Nanobody substitutions against a DUF86 domain-containing protein

The site on this DUF86 domain-containing protein from Bacillota is a largely helical surface where aromatic and aliphatic side chains lie among glutamates and lysines. A nanobody must cover the greasy parts without burying a charge unpaired or bringing like charges together. Every structure and binding change described here was predicted by a computational model, and none was observed in an experiment.

Target sequence: MSKIEWEVLQEKLAALLQYYKELKTLEGITWEEYSQNYLYKRAVERLIQLMVEVATDINNMLLKSLGKGPTPDYFSSFVELAEAGVIPMDFALEIAPSTGLRNVIVHEYQKLDDRIVYASIKKTLTYYFRYLQLITDYVNSLK

Starting nanobody: EVQLVESGGGLVQAGGSLRLSCVASGINVYSSKMAWYRQPPGNERDWVATIVAGKTRYADSVKGRFTVSRDNAKNTLYLQMNSLEPEDTATYYCWDGWFDIWGQGTLVTVSS

Folding the sequences together gives this model.
Amino acid sequence: MSKIEWEVLQEKLAALLQYYKELKTLEGITWEEYSQNYLYKRAVERLIQLMVEVATDINNMLLKSLGKGPTPDYFSSFVELAEAGVIPMDFALEIAPSTGLRNVIVHEYQKLDDRIVYASIKKTLTYYFRYLQLITDYVNSLK
Amino acid sequence: EVQLVESGGGLVQAGGSLRLSCVASGINVYSSKMAWYRQPPGNERDWVATIVAGKTRYADSVKGRFTVSRDNAKNTLYLQMNSLEPEDTATYYCWDGWFDIWGQGTLVTVSS
Repeated sequence: MSKIEWEVLQEKLAALLQYYKELKTLEGITWEEYSQNYLYKRAVERLIQLMVEVATDINNMLLKSLGKGPTPDYFSSFVELAEAGVIPMDFALEIAPSTGLRNVIVHEYQKLDDRIVYASIKKTLTYYFRYLQLITDYVNSLK
Repeated sequence: EVQLVESGGGLVQAGGSLRLSCVASGINVYSSKMAWYRQPPGNERDWVATIVAGKTRYADSVKGRFTVSRDNAKNTLYLQMNSLEPEDTATYYCWDGWFDIWGQGTLVTVSS
């Protein structure tokens, strides 16, 4: 991986960590608070989208460094990363469906169910923190 | 709104076959972790089969007799049930693993 590619990867990891921290500040809100405050809704929706998108960018950068092409969709990027040995397959199969939520947010927004987004806050935090741990461990092992 | 709607249940004699459908809206079945569960009368809900990323897993009690599949164009999850036994009598539910959403269920009764 070139020095420039390495720097871009580190910037994306830092961005993902920052989005994680921002979403973490919202973990404790109640359904009543969330449902009555459009600012919470917009923040959570955007943070989930950004986290999935940045993680997909990271996945494809790592796959490229292993001589693999970009994946056809966000879901596949997690599965192929596991096939390459970067993250465990069982974890990849658990986190990859988060891309389905991002697709509803981006492509079917008028059908978006606020209860489902609210319920995804804790699950997104859990899986993306573990993702950060796994990717950090992998990247450190390359030194 | 994410919704799962099962259909295809009914009364069938032992040894027969049924195909259950689960039509999804608000999610894409192809990029989801989906499963079938069943609840026999008076009992708890039991896992039957899971599909994610084209990989399938089955409970030992149904392996070789049941097949899970998907149709992306119809956004539908299927459960093909062959060689049905009276012990397969249950309400069958489809489930989405990310949202933890269940359908309303479809009743399958297998008579001897």

Residues are numbered sequentially along each chain, without an antibody numbering scheme. Each design was made from the best one so far, called the parent, and compared with it. Substituted residues always belong to the binder, and the partners they touch belong to the target.

1. W98N replaced a CDR3 tryptophan that lay against the target's Pro97, Ser98, Lys123, Thr124 and Tyr127. It also hydrogen-bonded to Ser120 and, through the backbone, to Lys123. The calculation strongly disfavored the design, and the parent stayed. No reliable complex emerged. Asparagine can form hydrogen bonds, but it probably could not replace the broad indole surface that spanned this patch.

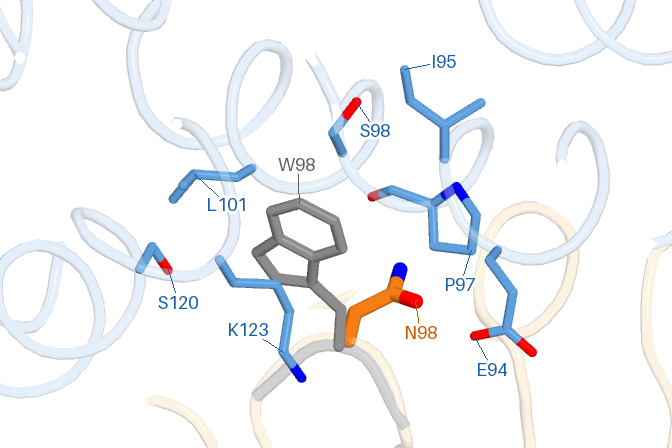
W98N laid onto the parent's pose near target Pro97, Ser98, Ser120 and Lys123, with the old side chain gray, the new one orange and target residues blue. Here and below, any dashes link polar atoms that lie close in one sampled model; only those that persist from model to model count as bonds in the text.

2. Y30S and S31M changed neighbors in CDR1, where Tyr30 had no steady partner and Ser31 touched the target's Phe75. This design scored above the parent, and both substitutions were carried forward. Ser30 grazed Phe75, while Met31 kept its contact with that ring and reached Thr99, Gly100 and Asn103. A long, flexible, nonpolar side chain plausibly filled space that serine had left open, although removing the tyrosine may also have contributed.

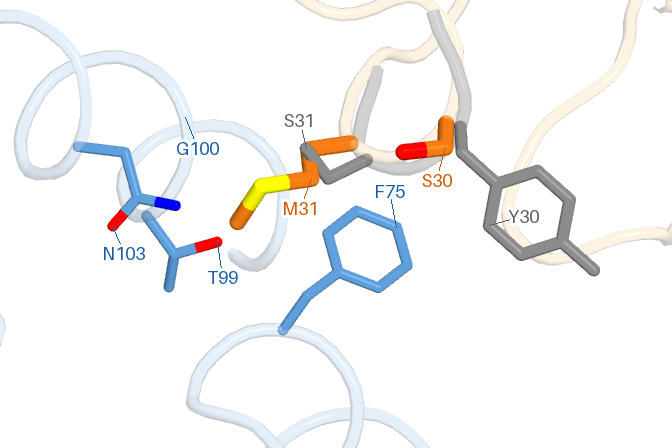
S31M and Y30S beside target Phe75, Thr99, Gly100 and Asn103.

3. K33G removed a CDR1 lysine that formed a salt bridge with the target's Glu94, and F99L replaced a CDR3 ring resting on the target's Leu101 and Ile116. The pair scored far below the parent and was dropped. The model could not place the nanobody with confidence. Loss of the charge pair was a plausible cause, but this design could not separate it from added backbone flexibility or the smaller side chain at position 99.

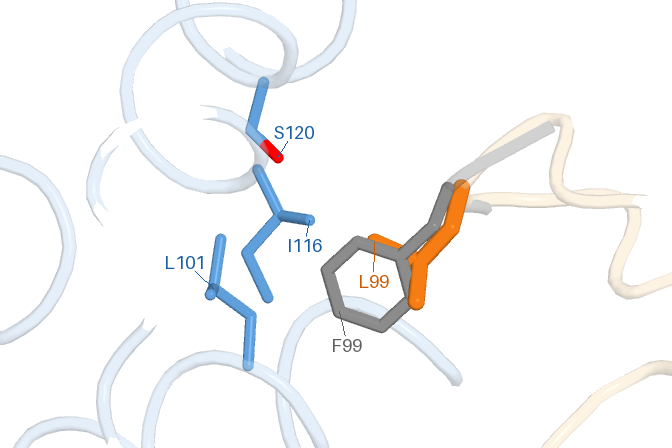
F99L laid onto the parent's pose near target Leu101, Ile116 and Ser120.

4. G97A and F99I both fell in CDR3. Gly97 had a backbone hydrogen bond to the target's Lys123, and Phe99 touched Leu101 and Ile116. The calculation favored this design, which became the parent. Ala97 kept the backbone bond and Ile99 stayed against Ile116, while the binder's Trp98 gained contact with Leu101 and lost its hydrogen bond to Ser120. Alanine may have steadied the loop, or isoleucine may have let the tryptophan settle differently, but neither was tested alone.

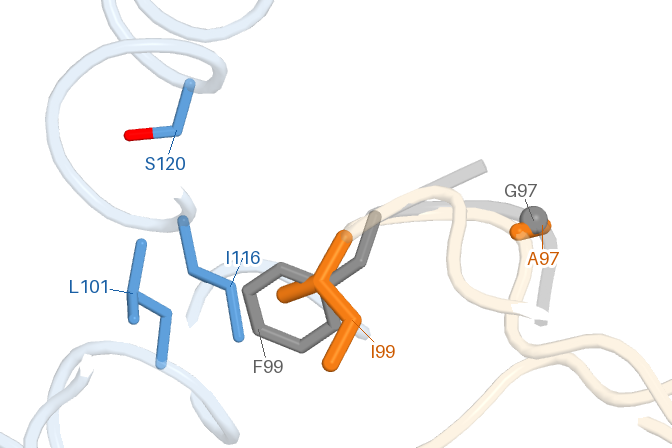
F99I and G97A near target Leu101, Ile116 and Ser120.

5. S32L enlarged a CDR1 serine that only brushed the target's Phe75 and Pro97. The result fell far below the parent and was set aside. With no dependable pose, there were no new contacts to inspect. Leucine may have been too bulky for the space, or the serine hydroxyl may have helped to shape the loop.

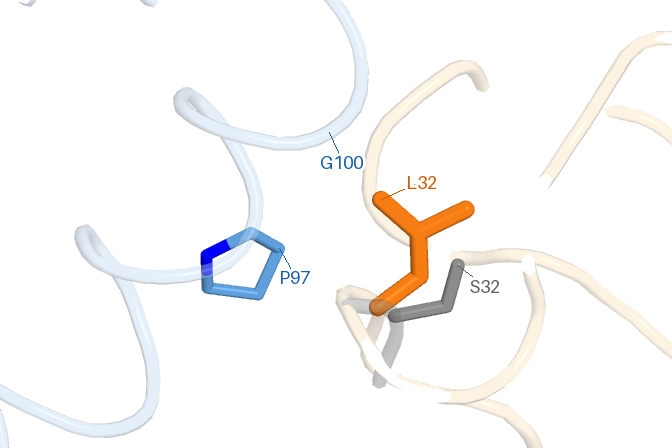
S32L laid onto the parent's pose near target Pro97 and Gly100.

6. S32A took the hydroxyl from that serine, next to the target's Phe75 and Pro97, and K33G removed the partner of the target's Glu94. The calculation heavily disfavored the combination, leaving the parent in place. The binding arrangement was again uncertain. K33G was shared with design 3, which cast suspicion on losing the lysine, though a need for serine at position 32 could not be excluded.

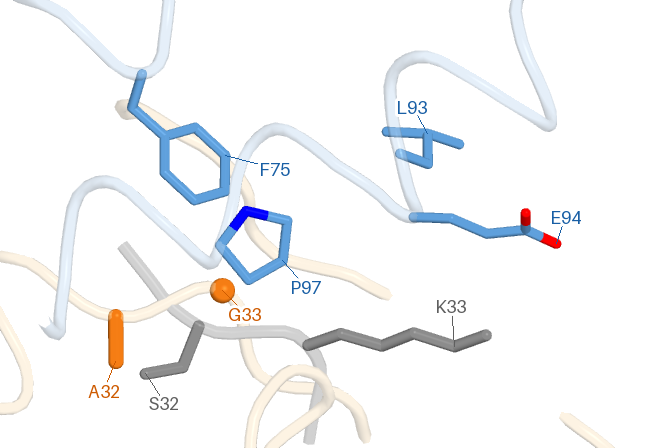
K33G and S32A near target Phe75, Leu93, Glu94 and Pro97.

7. G26E added an acid in CDR1 where glycine had skimmed the target's Val104 and Lys111, and S30Y restored tyrosine where serine grazed Phe75. The design scored below the parent and was not kept. Glu26 touched the target's Lys111 and Glu108, bringing two negative charges close, while Tyr30 made only light contact with Phe75. The binder's Met31 lost Thr99 and Asn103 and picked up Asp73. Charge repulsion, a displaced loop or both could have been responsible.

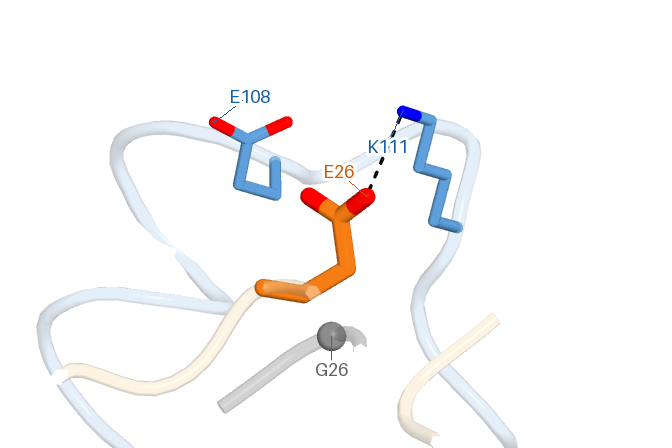
G26E beside target Glu108 and Lys111.

8. V52T put a hydroxyl on a CDR2 residue that touched the target's Leu93. W98F shrank the CDR3 ring that contacted Pro97, Ser98, Leu101, Lys123, Thr124 and Tyr127. Together they were strongly disfavored, and neither was retained. The model found no convincing complex. In light of design 1, phenylalanine may have been too small to stand in for tryptophan, but placing a polar group against leucine could also have been costly.

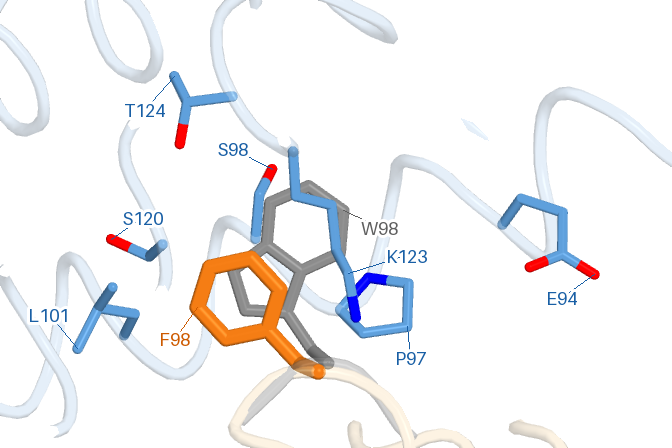
W98F laid onto the parent's pose near target Pro97, Ser98, Leu101, Lys123 and Thr124.

9. M34L in CDR1 and G54R in CDR2 altered residues with no steady target contact. The calculation favored the pair, and both passed into the new parent. Neither new side chain gained a steady partner in this model, and the binder's Lys55 lost its contact with the target's Met89. The contacts did not explain the gain.

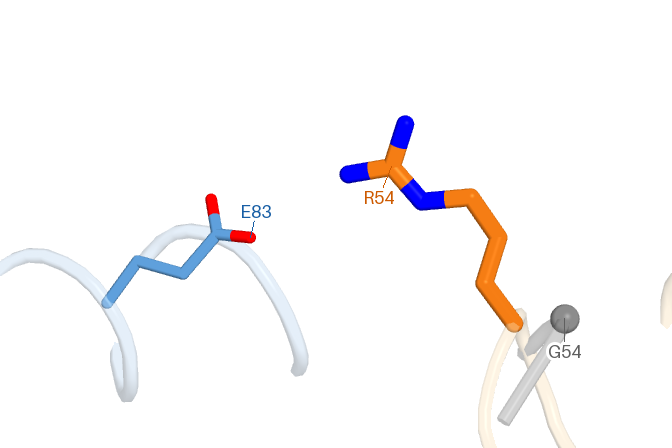
G54R near target Glu83.

10. I99L exchanged one isomer for another at a CDR3 position that, in the current parent, touched both Leu101 and Ile116 of the target. It scored about level with the parent, so isoleucine stayed. Leu99 met the same partners, suggesting that this patch needed hydrophobic bulk more than a particular branching pattern. That also made K33G the likelier cause of the drop in design 3.

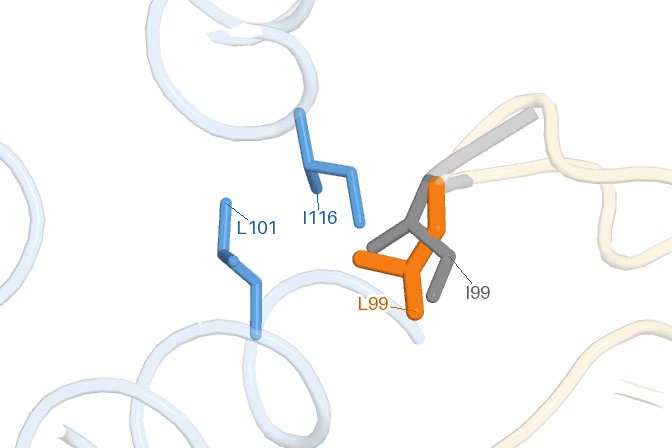
I99L beside target Leu101 and Ile116.

11. K33P put proline in place of the lysine paired with the target's Glu94. The design scored far below the parent and was discarded. No trustworthy pose was obtained. Every design lacking Lys33 had now fared this way, consistent with an important salt bridge. However, glycine and proline both change backbone behavior, so the effect of charge was never isolated.

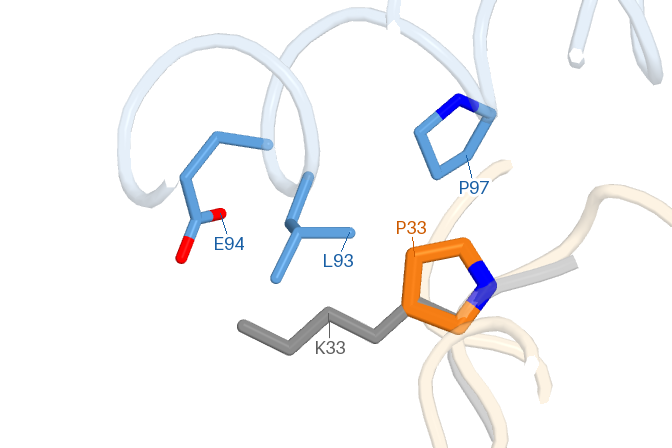
K33P laid onto the parent's pose near target Leu93, Glu94 and Pro97.

12. N28K lengthened and charged a CDR1 residue that had no steady partner. This substitution was favored by the calculation and joined the parent. Lys28 just reached the target's Asn103, while the binder's Met31 lost contact with Thr99. Such small shifts did not clearly account for the result, although a longer-range attraction to acidic target residues was possible.

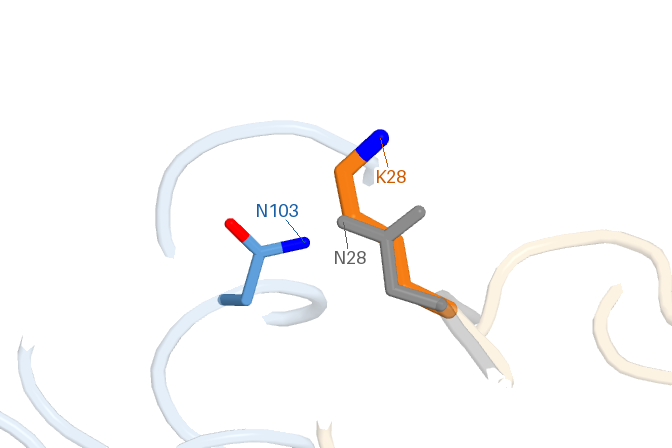
N28K near target Asn103.

13. M31D replaced the methionine lying against the target's Phe75, Gly100 and Asn103, and I99L again changed the residue touching Leu101 and Ile116. The calculation disfavored the design, so the parent stood. Leu99 kept its partners. Asp31 hydrogen-bonded to Asn103 but gave up the other contacts and sat near the target's Asp73. A backbone hydrogen bond between the binder's Val2 and the target's Lys111 also disappeared. Since I99L alone had made little difference, M31D was the probable cause, trading nonpolar coverage for a repulsive charge.

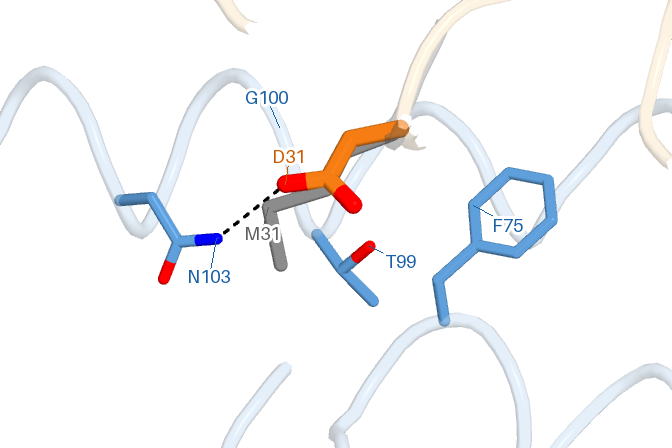
M31D beside target Phe75, Thr99, Gly100 and Asn103.

14. G26E replaced the glycine that lightly touched the target's Val104, Glu108 and Lys111, while A97I enlarged the CDR3 residue whose backbone bonded to Lys123. This design scored far below the parent and went no further. Glu26 formed a salt bridge with Lys111 but again lay close to Glu108, and Ile97 kept its backbone bond. In the binder, Val2 lost its backbone bond to Lys111 and Trp98 lost contact with Leu101. The acid may have disturbed one edge of the interface while the branched side chain crowded CDR3, and the new salt bridge evidently did not compensate.

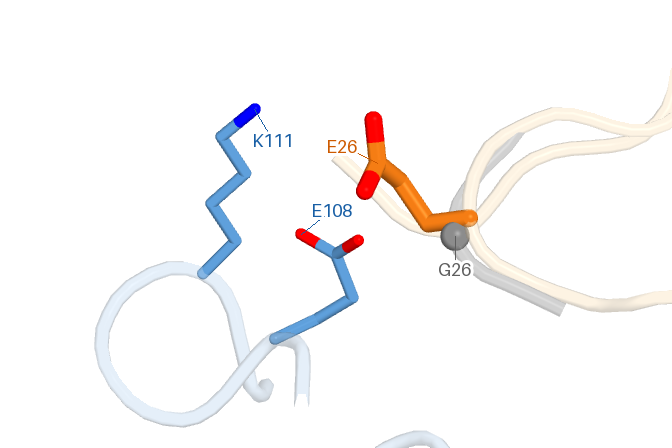
G26E next to target Glu108 and Lys111.

15. K28T shortened the lysine that brushed the target's Asn103, and A53L enlarged a CDR2 alanine touching Phe75. The calculation strongly disfavored them, and the parent was retained. Thr28 had no steady partner, whereas Leu53 reached Val79 and Leu93 as well as Phe75. The binder's Met31 lost Gly100 and Asn103 and met Asp73 instead. Leucine may have gained its contacts by pushing CDR1 out of position, though losing Lys28 could also have mattered.

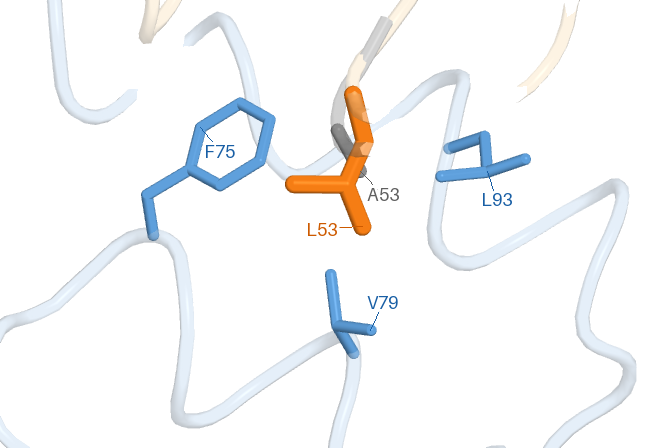
A53L beside target Phe75, Val79 and Leu93.

Design 12 was the best overall, carrying N28K, Y30S, S31M, M34L, G54R, G97A and F99I. It scored far above the starting nanobody, and its interface was predicted with confidence. In this model Arg54 formed a salt bridge with the target's Glu83, a pairing that had not been steady when the arginine was introduced.

Final nanobody: EVQLVESGGGLVQAGGSLRLSCVASGIKVSMSKLAWYRQPPGNERDWVATIVARKTRYADSVKGRFTVSRDNAKNTLYLQMNSLEPEDTATYYCWDAWIDIWGQGTLVTVSS

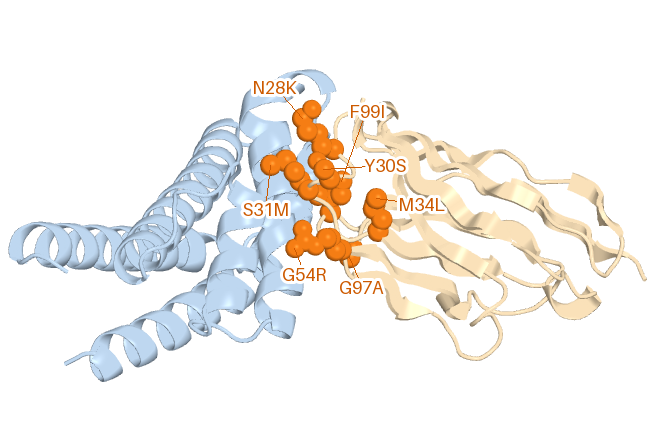
The final complex, with the target pale blue, the binder pale orange and side chains that differ from the start shown as orange spheres.

The predictions favored an interface built around tryptophan at binder position 98, covering the target's surface from Pro97 and Leu101 to Lys123 and Tyr127. Beside it, they favored a small residue at 97 and accepted either isoleucine or leucine at 99, against the target's Leu101 and Ile116. Around the target's Phe75, the preferred arrangement had methionine at binder position 31, serines at 30 and 32, and alanine at 53, with Val52 against the target's Leu93. Lysine at binder position 33, paired with the target's Glu94, appeared to be the key charge. Lys28 also helped, and Arg54 was part of a favored pair, though the reasons were less clear.

The calculations argued against shrinking Trp98, removing Lys33 or putting leucine at 32. They also disfavored designs with acids at binder positions 26 or 31, near the target's Glu108 and Asp73, and those with bulky residues at 53 or 97, although each of these came with a second substitution. Added contacts did not by themselves improve predicted binding, particularly when Met31 or Trp98 lost partners in exchange.